Interviewer: What is the target?

Designer: A Tox-REase-5 domain-containing protein from Mycobacterium paragordonae, or possibly one domain of it. The binder is a nanobody. All structures and outcomes here are a structural model's predictions, plausible but never checked by measurement.

Interviewer: Here are the sequences, each numbered consecutively rather than by an antibody scheme.

Target: MPYQGQISGMERPPSGYLPEYVEINPQTGLPVDYDGHVLRGPREVFLEAKDGFRGLAFAPDNSYWLSRAEGAVGQATRQLDALPEGAVLEWHVSDPYGAAALRELFDSNGLYDVTVIYTPKL

Starting nanobody: DVQLQESGGGLVQAGGSLRLSCAASGSLSSMDMTGWWRQAPGKEREFVARITRSGKTFLADSVKGRFTISIDSAENTLALQMNRLKPEDTAVYYCFALSGRRYWGQGTQVTVSS

A model of the two together, with the target as the first chain:
Amino acid sequence: MPYQGQISGMERPPSGYLPEYVEINPQTGLPVDYDGHVLRGPREVFLEAKDGFRGLAFAPDNSYWLSRAEGAVGQATRQLDALPEGAVLEWHVSDPYGAAALRELFDSNGLYDVTVIYTPKL
Amino acid sequence: DVQLQESGGGLVQAGGSLRLSCAASGSLSSMDMTGWWRQAPGKEREFVARITRSGKTFLADSVKGRFTISIDSAENTLALQMNRLKPEDTAVYYCFALSGRRYWGQGTQVTVSS
């Protein structure tokens, strides 16, 4: 079962691509994608699902993981920028070392307002 | 490539104010994020403040209420207004920009005397 569907609560469609939540940043007009969107009480929660990321913890200087790190920082930044007022952004990560590495990466880039959560695969 | 150049650093008495500026070779308003970091002697570089493309700001707890971050679109400069400065604010302050990759300035020294 794809991890993105687990986090978003949506089934994989016949096309093989899960639906994404596209928001338009009201200040920039730029679209941004999230993997899910739920309400927890009155609070909007926007969800991003990352399967793995263990290599960020153990091979951070590898060119692949440097590129993935830059991509993650950029994605989270654009997601925060487009976030509706009062909403929160959660990154659910299937690997505990990957989650820890992403937390440290986001802190080192000033992204303290992204919540990173280790959420095991079912 | 983005080139960043800080200015406005100097020596100031505790309780005083300074305004740092960062000039960029590219349009700051088109970058995902810009901000300020600082490094005191013998310490790791630490986050001070950042501002996103849409103007959403985040400041470190140690500077909230004293520092303000802003972008002057007409001058294409990032600014850090620093009020009620304390000796522990003494550091080299670095301008930072995110546009695909991370870009850093050369740094400007801020020294706060007691």

Where is the site?

Designer: It spans the target's helical residues from Glu70 to Ala82, along with Ser108 and Asn109. Around them lie strand residue Leu30 and loop residues Gln27, Thr28, Leu83 and Gly110 to Asp113. The nanobody meets it with all three CDRs and part of its framework. Our best design at any moment is the parent sequence, from which the next mutant is made.

Interviewer: The first mutant has D32W and M33H in CDR1, and F58S in CDR2. How does it do?

Designer: It scores far below the parent sequence, with no reliable pose. The binder's Asp32 had a salt bridge to the target's Arg78, which tryptophan cannot form. Met33 lay against the target's Leu111, and Phe58 against its Tyr112 and Asp113. Both become more polar, so any of these swaps could be responsible.

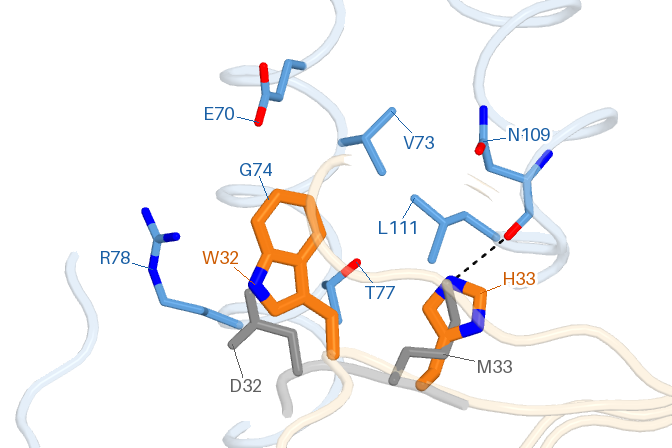
D32W and M33H near the target's Arg78 and Leu111, with old side chains gray, new ones orange and target residues blue. In every panel, a dashed line is a polar contact in that particular model; a bond that most other predictions lack is treated as absent in the text.

Interviewer: What about S54A and G55F in CDR2, with G100P in CDR3?

Designer: That scores below the parent sequence. Without serine's hydroxyl, binder position 54 loses its side-chain hydrogen bond to the target's Asp81 and its contact with Gln27, keeping the backbone bond. Phe55 reaches the target's Gln27, while Pro100 only grazes Glu70, as glycine did. Replacing two flexible glycines may strain the loops.

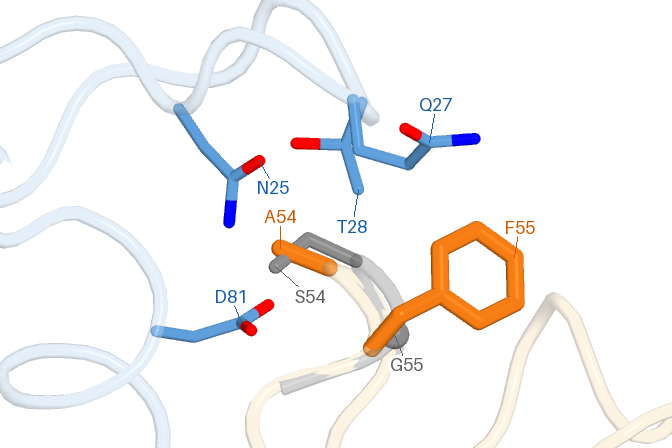
S54A and G55F beside the target's Gln27 and Asp81.

Interviewer: And M33N, K56L and G100F, one in each CDR?

Designer: The mutant lands far below the parent sequence, and its placement is uncertain. The binder's Lys56 donated hydrogen bonds to the target's backbone at Leu80, Asp81 and Leu83. Exposed carbonyls at a helix end suit a positive donor, which leucine is not. The polar Asn33 and bulky Phe100 could also contribute.

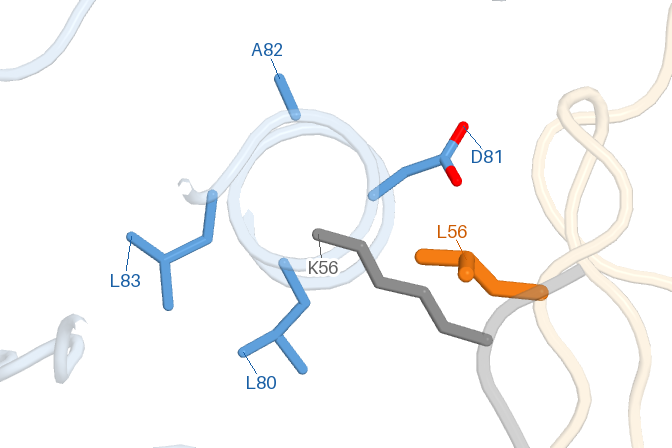
K56L beside the target's Leu80, Asp81 and Leu83.

Interviewer: Suppose we combine S54A and K56R with L98F in CDR3.

Designer: This scores above the parent sequence and replaces it. Arg56 remains a positive donor, here bonding to the backbone of the target's Leu80. Ala54 keeps the backbone bond to Asp81. Binder position 98 trades contact with the target's Val73 and Thr77 for Val73 and Gly74, where the lack of a side chain may leave room for a flat ring. No single swap can take the credit.

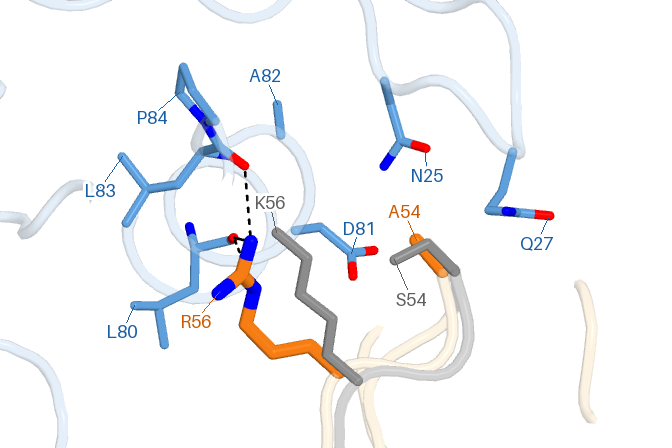
K56R and S54A near the target's Gln27, Leu80 and Asp81.

Interviewer: What does F58A do alone?

Designer: It lifts the score above the parent sequence, so it stays. Ala58 still touches the target's Tyr112 but leaves Asp113, and the binder's Arg50 loses its salt bridge to Asp113. Meanwhile, framework Phe47 gains the target's Ser108 and Asn109, and Asp32 fits against Arg78. I infer that removing the ring lets the nanobody settle differently, outweighing the lost contacts.

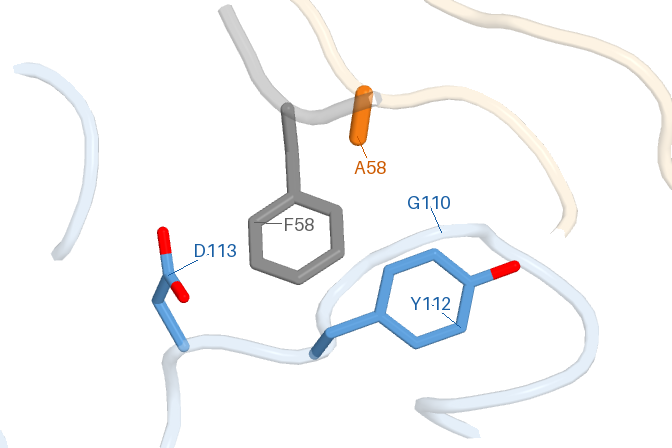
F58A beside the target's Gly110, Tyr112 and Asp113.

Interviewer: How about S30D in CDR1?

Designer: It scores about level with the parent sequence and is not kept. Neither serine nor aspartate has lasting contact with the target, so the added charge seems to have no partner.

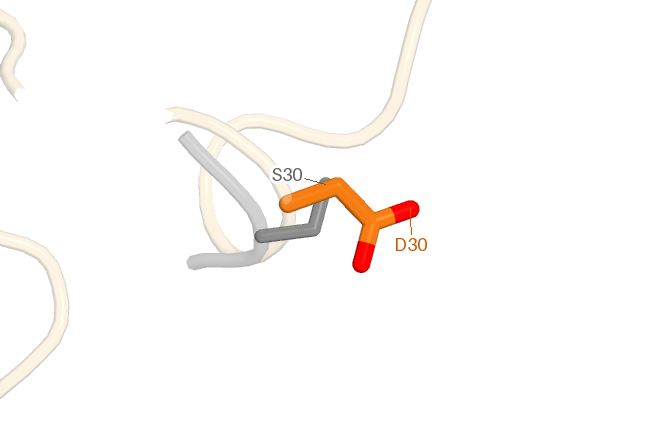
S30D, with no target residue near enough to be drawn.

Interviewer: Take R53Y in CDR2, with F98L and R102F in CDR3.

Designer: The score is about the same, and the parent sequence stands. Tyr53 keeps the target's Leu30 but loses Thr28, and Leu98 keeps only Val73. Binder position 102 gives up a salt bridge to Glu70 and a hydrogen bond to Asn109. Instead, its ring rests on the target's Glu70 and Val73, and its backbone bonds to Glu70. Gains and losses may cancel.

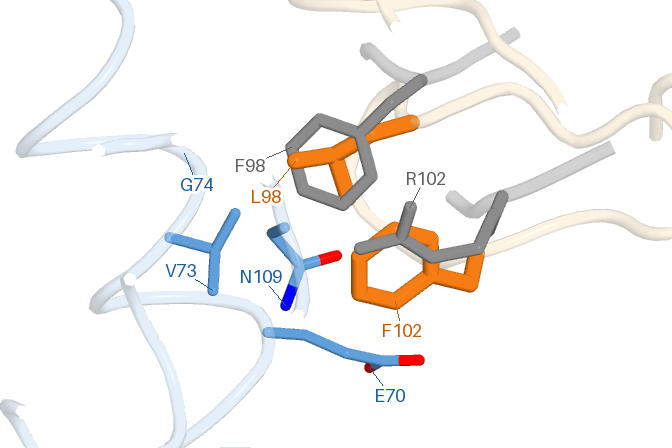
R102F and F98L near the target's Glu70, Val73 and Asn109.

Interviewer: What if CDR2 gets T52M, R53L and R56K?

Designer: That falls below the parent sequence. Met52 touches the target's Thr77, Leu80 and Asp81, but cannot make threonine's hydrogen bond to Asp81. Leu53 keeps the target's Thr28 and loses Leu30. Lys56 reproduces the backbone bonds to Leu80, Asp81 and Leu83 that arginine now makes, so I suspect the other swaps more.

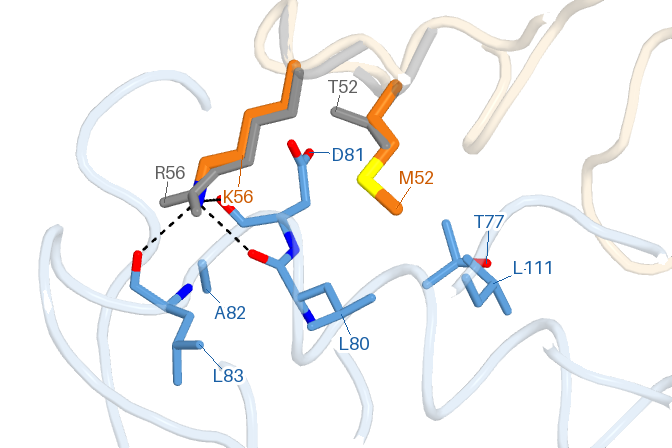
R56K and T52M near the target's Thr77, Leu80 and Asp81.

Interviewer: And M33H with R50S and L59I in CDR2?

Designer: Far below the parent sequence, with no dependable binding arrangement. The binder's Arg50 lay against the target's Gly110 and hydrogen-bonded to its backbone, a reach serine probably cannot match. Met33 only skimmed the target's Val73, Thr77 and Asn109, and Leu59 its Tyr112, though either could matter for loop shape.

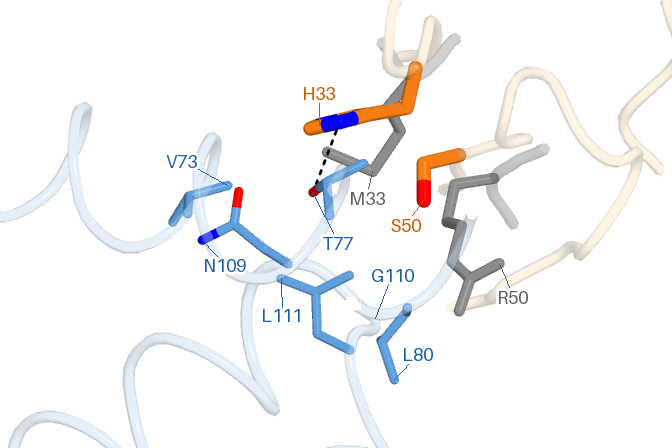
M33H and R50S near the target's Thr77, Asn109 and Gly110.

Interviewer: How do A54G, S99E and R102F fare together?

Designer: They score above the parent sequence, and all are carried forward. Gly54 loses the target's Gln27 but keeps the backbone bond to Asp81. Position 99 in CDR3 has no steady target contact before or after. Phe102 gives up arginine's polar bonds and merely brushes the target's Glu70, Val73 and Asn109. These contacts don't explain the gain.

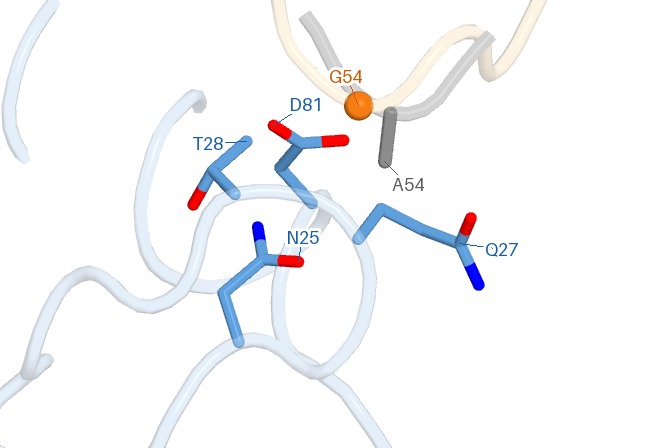
A54G beside the target's Gln27 and Asp81.

Interviewer: What comes of T52S, R56K and F98L?

Designer: A score below the parent sequence. Ser52 retains the hydrogen bond to the target's Asp81 but, lacking threonine's methyl, loses the snug fit. Lys56 bonds only to the backbone of Leu80, and Leu98 holds Val73 while losing Glu70 and Gly74. Each side chain is smaller, and contacts gained elsewhere apparently don't compensate.

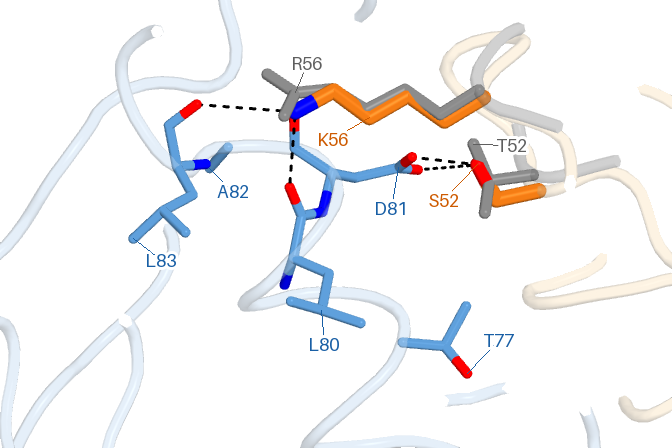
R56K and T52S near the target's Leu80, Asp81 and Leu83.

Interviewer: And F102N by itself?

Designer: It drops far below the parent sequence. Asn102 stays just within reach of the target's Asn109 and leaves Glu70 and Val73. Elsewhere, the binder's Met33 loses Thr77, Phe47 loses Ser108, and Arg53 loses Leu30. The ring's contacts were light, but a large side chain here may help seat the whole nanobody.

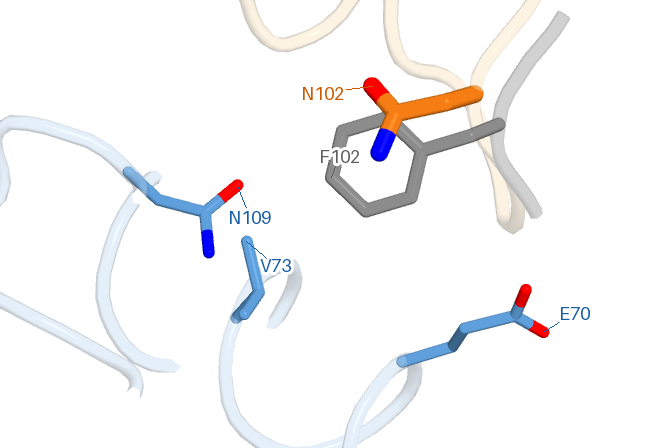
F102N near the target's Glu70, Val73 and Asn109.

Interviewer: Consider D32F, R56I and L59D.

Designer: This scores far below the parent sequence and yields no trustworthy pose. Phe32 cannot form a salt bridge with the target's Arg78, and Ile56 cannot donate side-chain hydrogen bonds at the helix end. Asp59 adds charge where leucine grazed the target's Tyr112. Losing the polar anchors is a plausible cause.

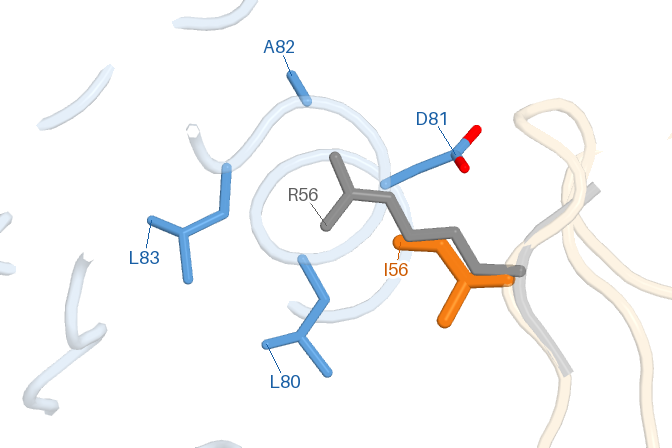
R56I laid onto the parent sequence's pose, near the target's Leu80, Asp81 and Leu83.

Interviewer: What about M33A and R53K, with R101L in CDR3?

Designer: The score sinks far below the parent sequence, with the pose unresolved. The binder's Met33 rested against the target's Thr77, and alanine may leave a gap. Lys53 preserves the charge but not the flat tip of the arginine that lay along the target's Thr28 and Leu30. Arg101 had only marginal contact with Glu70, though leucine removes any attraction to it.

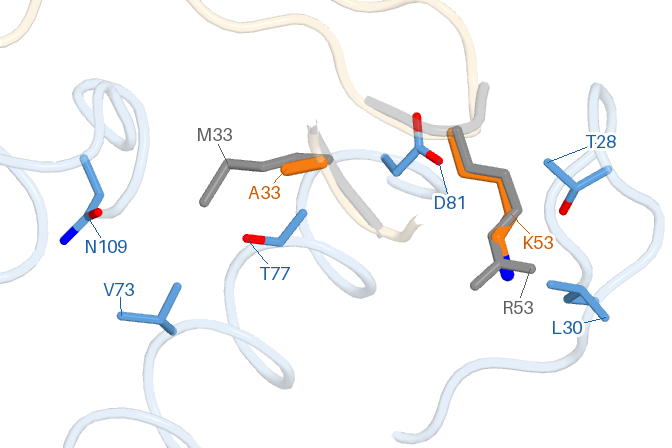
R53K and M33A laid onto the parent sequence's pose, near the target's Thr28, Leu30 and Thr77.

Interviewer: How does T52S do with R101K and F102L?

Designer: Far below the parent sequence, and the model cannot place it with confidence. The swaps look conservative, but they remove a methyl beside the target's Asp81, an arginine tip near Glu70 and the ring near Val73. The F102N result makes me suspect the ring, although this mutant doesn't isolate it.

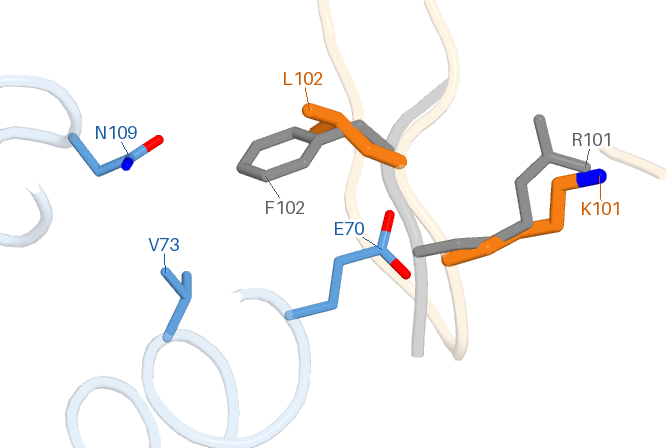
F102L and R101K laid onto the parent sequence's pose, near the target's Glu70, Val73 and Asn109.

Interviewer: Then G54A, A58Y and F102R?

Designer: That comes in below the parent sequence. Ala54 adds contact with the target's Gln27 and Asp81, and Arg102 bonds to the backbone of Ser108. Tyr58 reaches Asp113, and the binder's Arg50 regains its salt bridge there, while Phe47 loses Ser108. This partly reverses the shift seen with F58A, suggesting that a ring at 58 favors a poorer seating, though the other swaps may contribute.

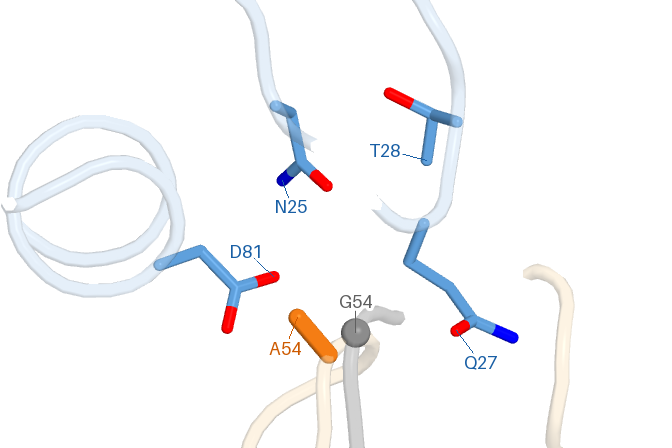
G54A beside the target's Gln27 and Asp81.

Interviewer: And D32E, R50P and G54R?

Designer: The mutant scores far below the parent sequence, without a credible pose. Glu32 keeps the charge that paired with the target's Arg78 but lengthens the reach. Pro50 removes the bond to Gly110 and may distort the binder's strand. Arg54 adds bulk where glycine's backbone bonded to the target's Asp81.

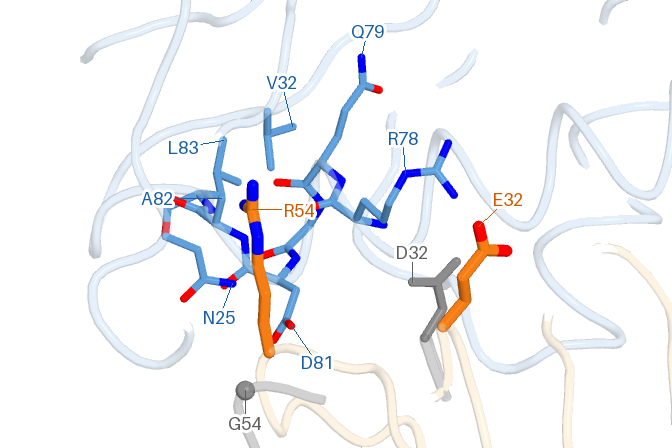
G54R and D32E laid onto the parent sequence's pose, near the target's Arg78 and Asp81.

Interviewer: What happens with R50L, T52K and R53W?

Designer: They leave it far below the parent sequence, with no settled pose. Leu50 cannot make arginine's bond to the target's Gly110. Lys52 complements Asp81 in charge but may be too long for threonine's space, and Trp53 may crowd the target's Thr28 and Leu30.

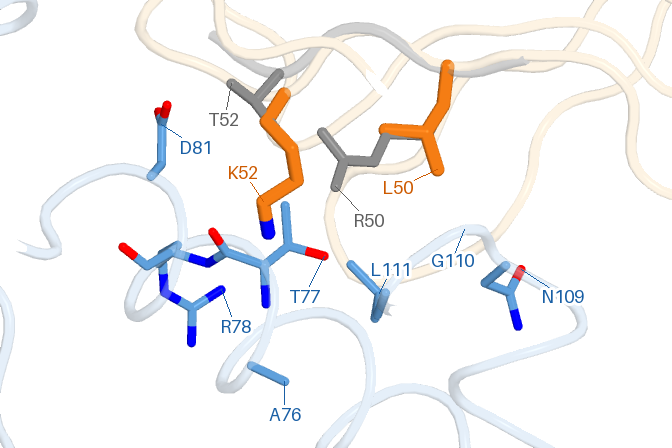
T52K and R50L laid onto the parent sequence's pose, near the target's Asp81 and Gly110.

Interviewer: So which design is best overall?

Designer: The one carrying S54G, K56R, F58A, L98F, S99E and R102F. It scores far above the starting nanobody, and its interface is predicted with confidence.

Final nanobody: DVQLQESGGGLVQAGGSLRLSCAASGSLSSMDMTGWWRQAPGKEREFVARITRGGRTALADSVKGRFTISIDSAENTLALQMNRLKPEDTAVYYCFAFEGRFYWGQGTQVTVSS

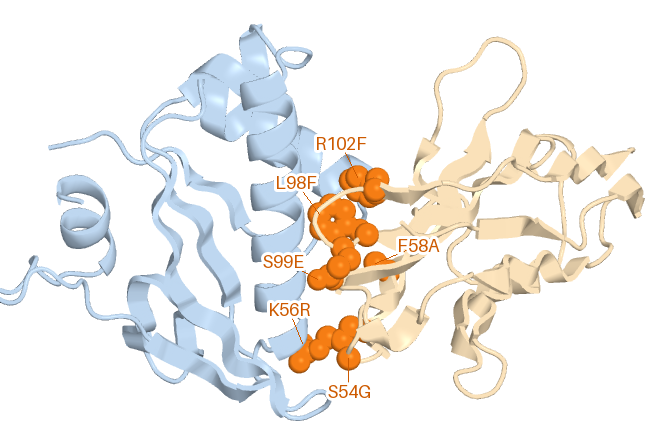
The final complex, with the target pale blue, the binder pale orange and side chains changed from the start as orange spheres.

Interviewer: What does this target want from a binder?

Designer: The predictions favor polar anchors from CDR2. The binder's Thr52 hydroxyl and Gly54 backbone hold the target's Asp81, while Arg56 bonds to the backbone at the helix end and Arg50 to that of Gly110. In CDR1, Asp32 pairs with the target's Arg78 and Met33 covers Thr77. The binder's Arg53 lies along the target's Thr28 and Leu30, Phe98 covers Val73 and Gly74, and Phe47, never varied, spans Ser108 to Tyr112.

The single swaps give the clearest advice: alanine over phenylalanine at binder position 58, and phenylalanine over asparagine at 102. The predictions also argue against nonpolar side chains at 56 and against replacing Asp32, Met33, Arg50 or Thr52, although those swaps always came with others.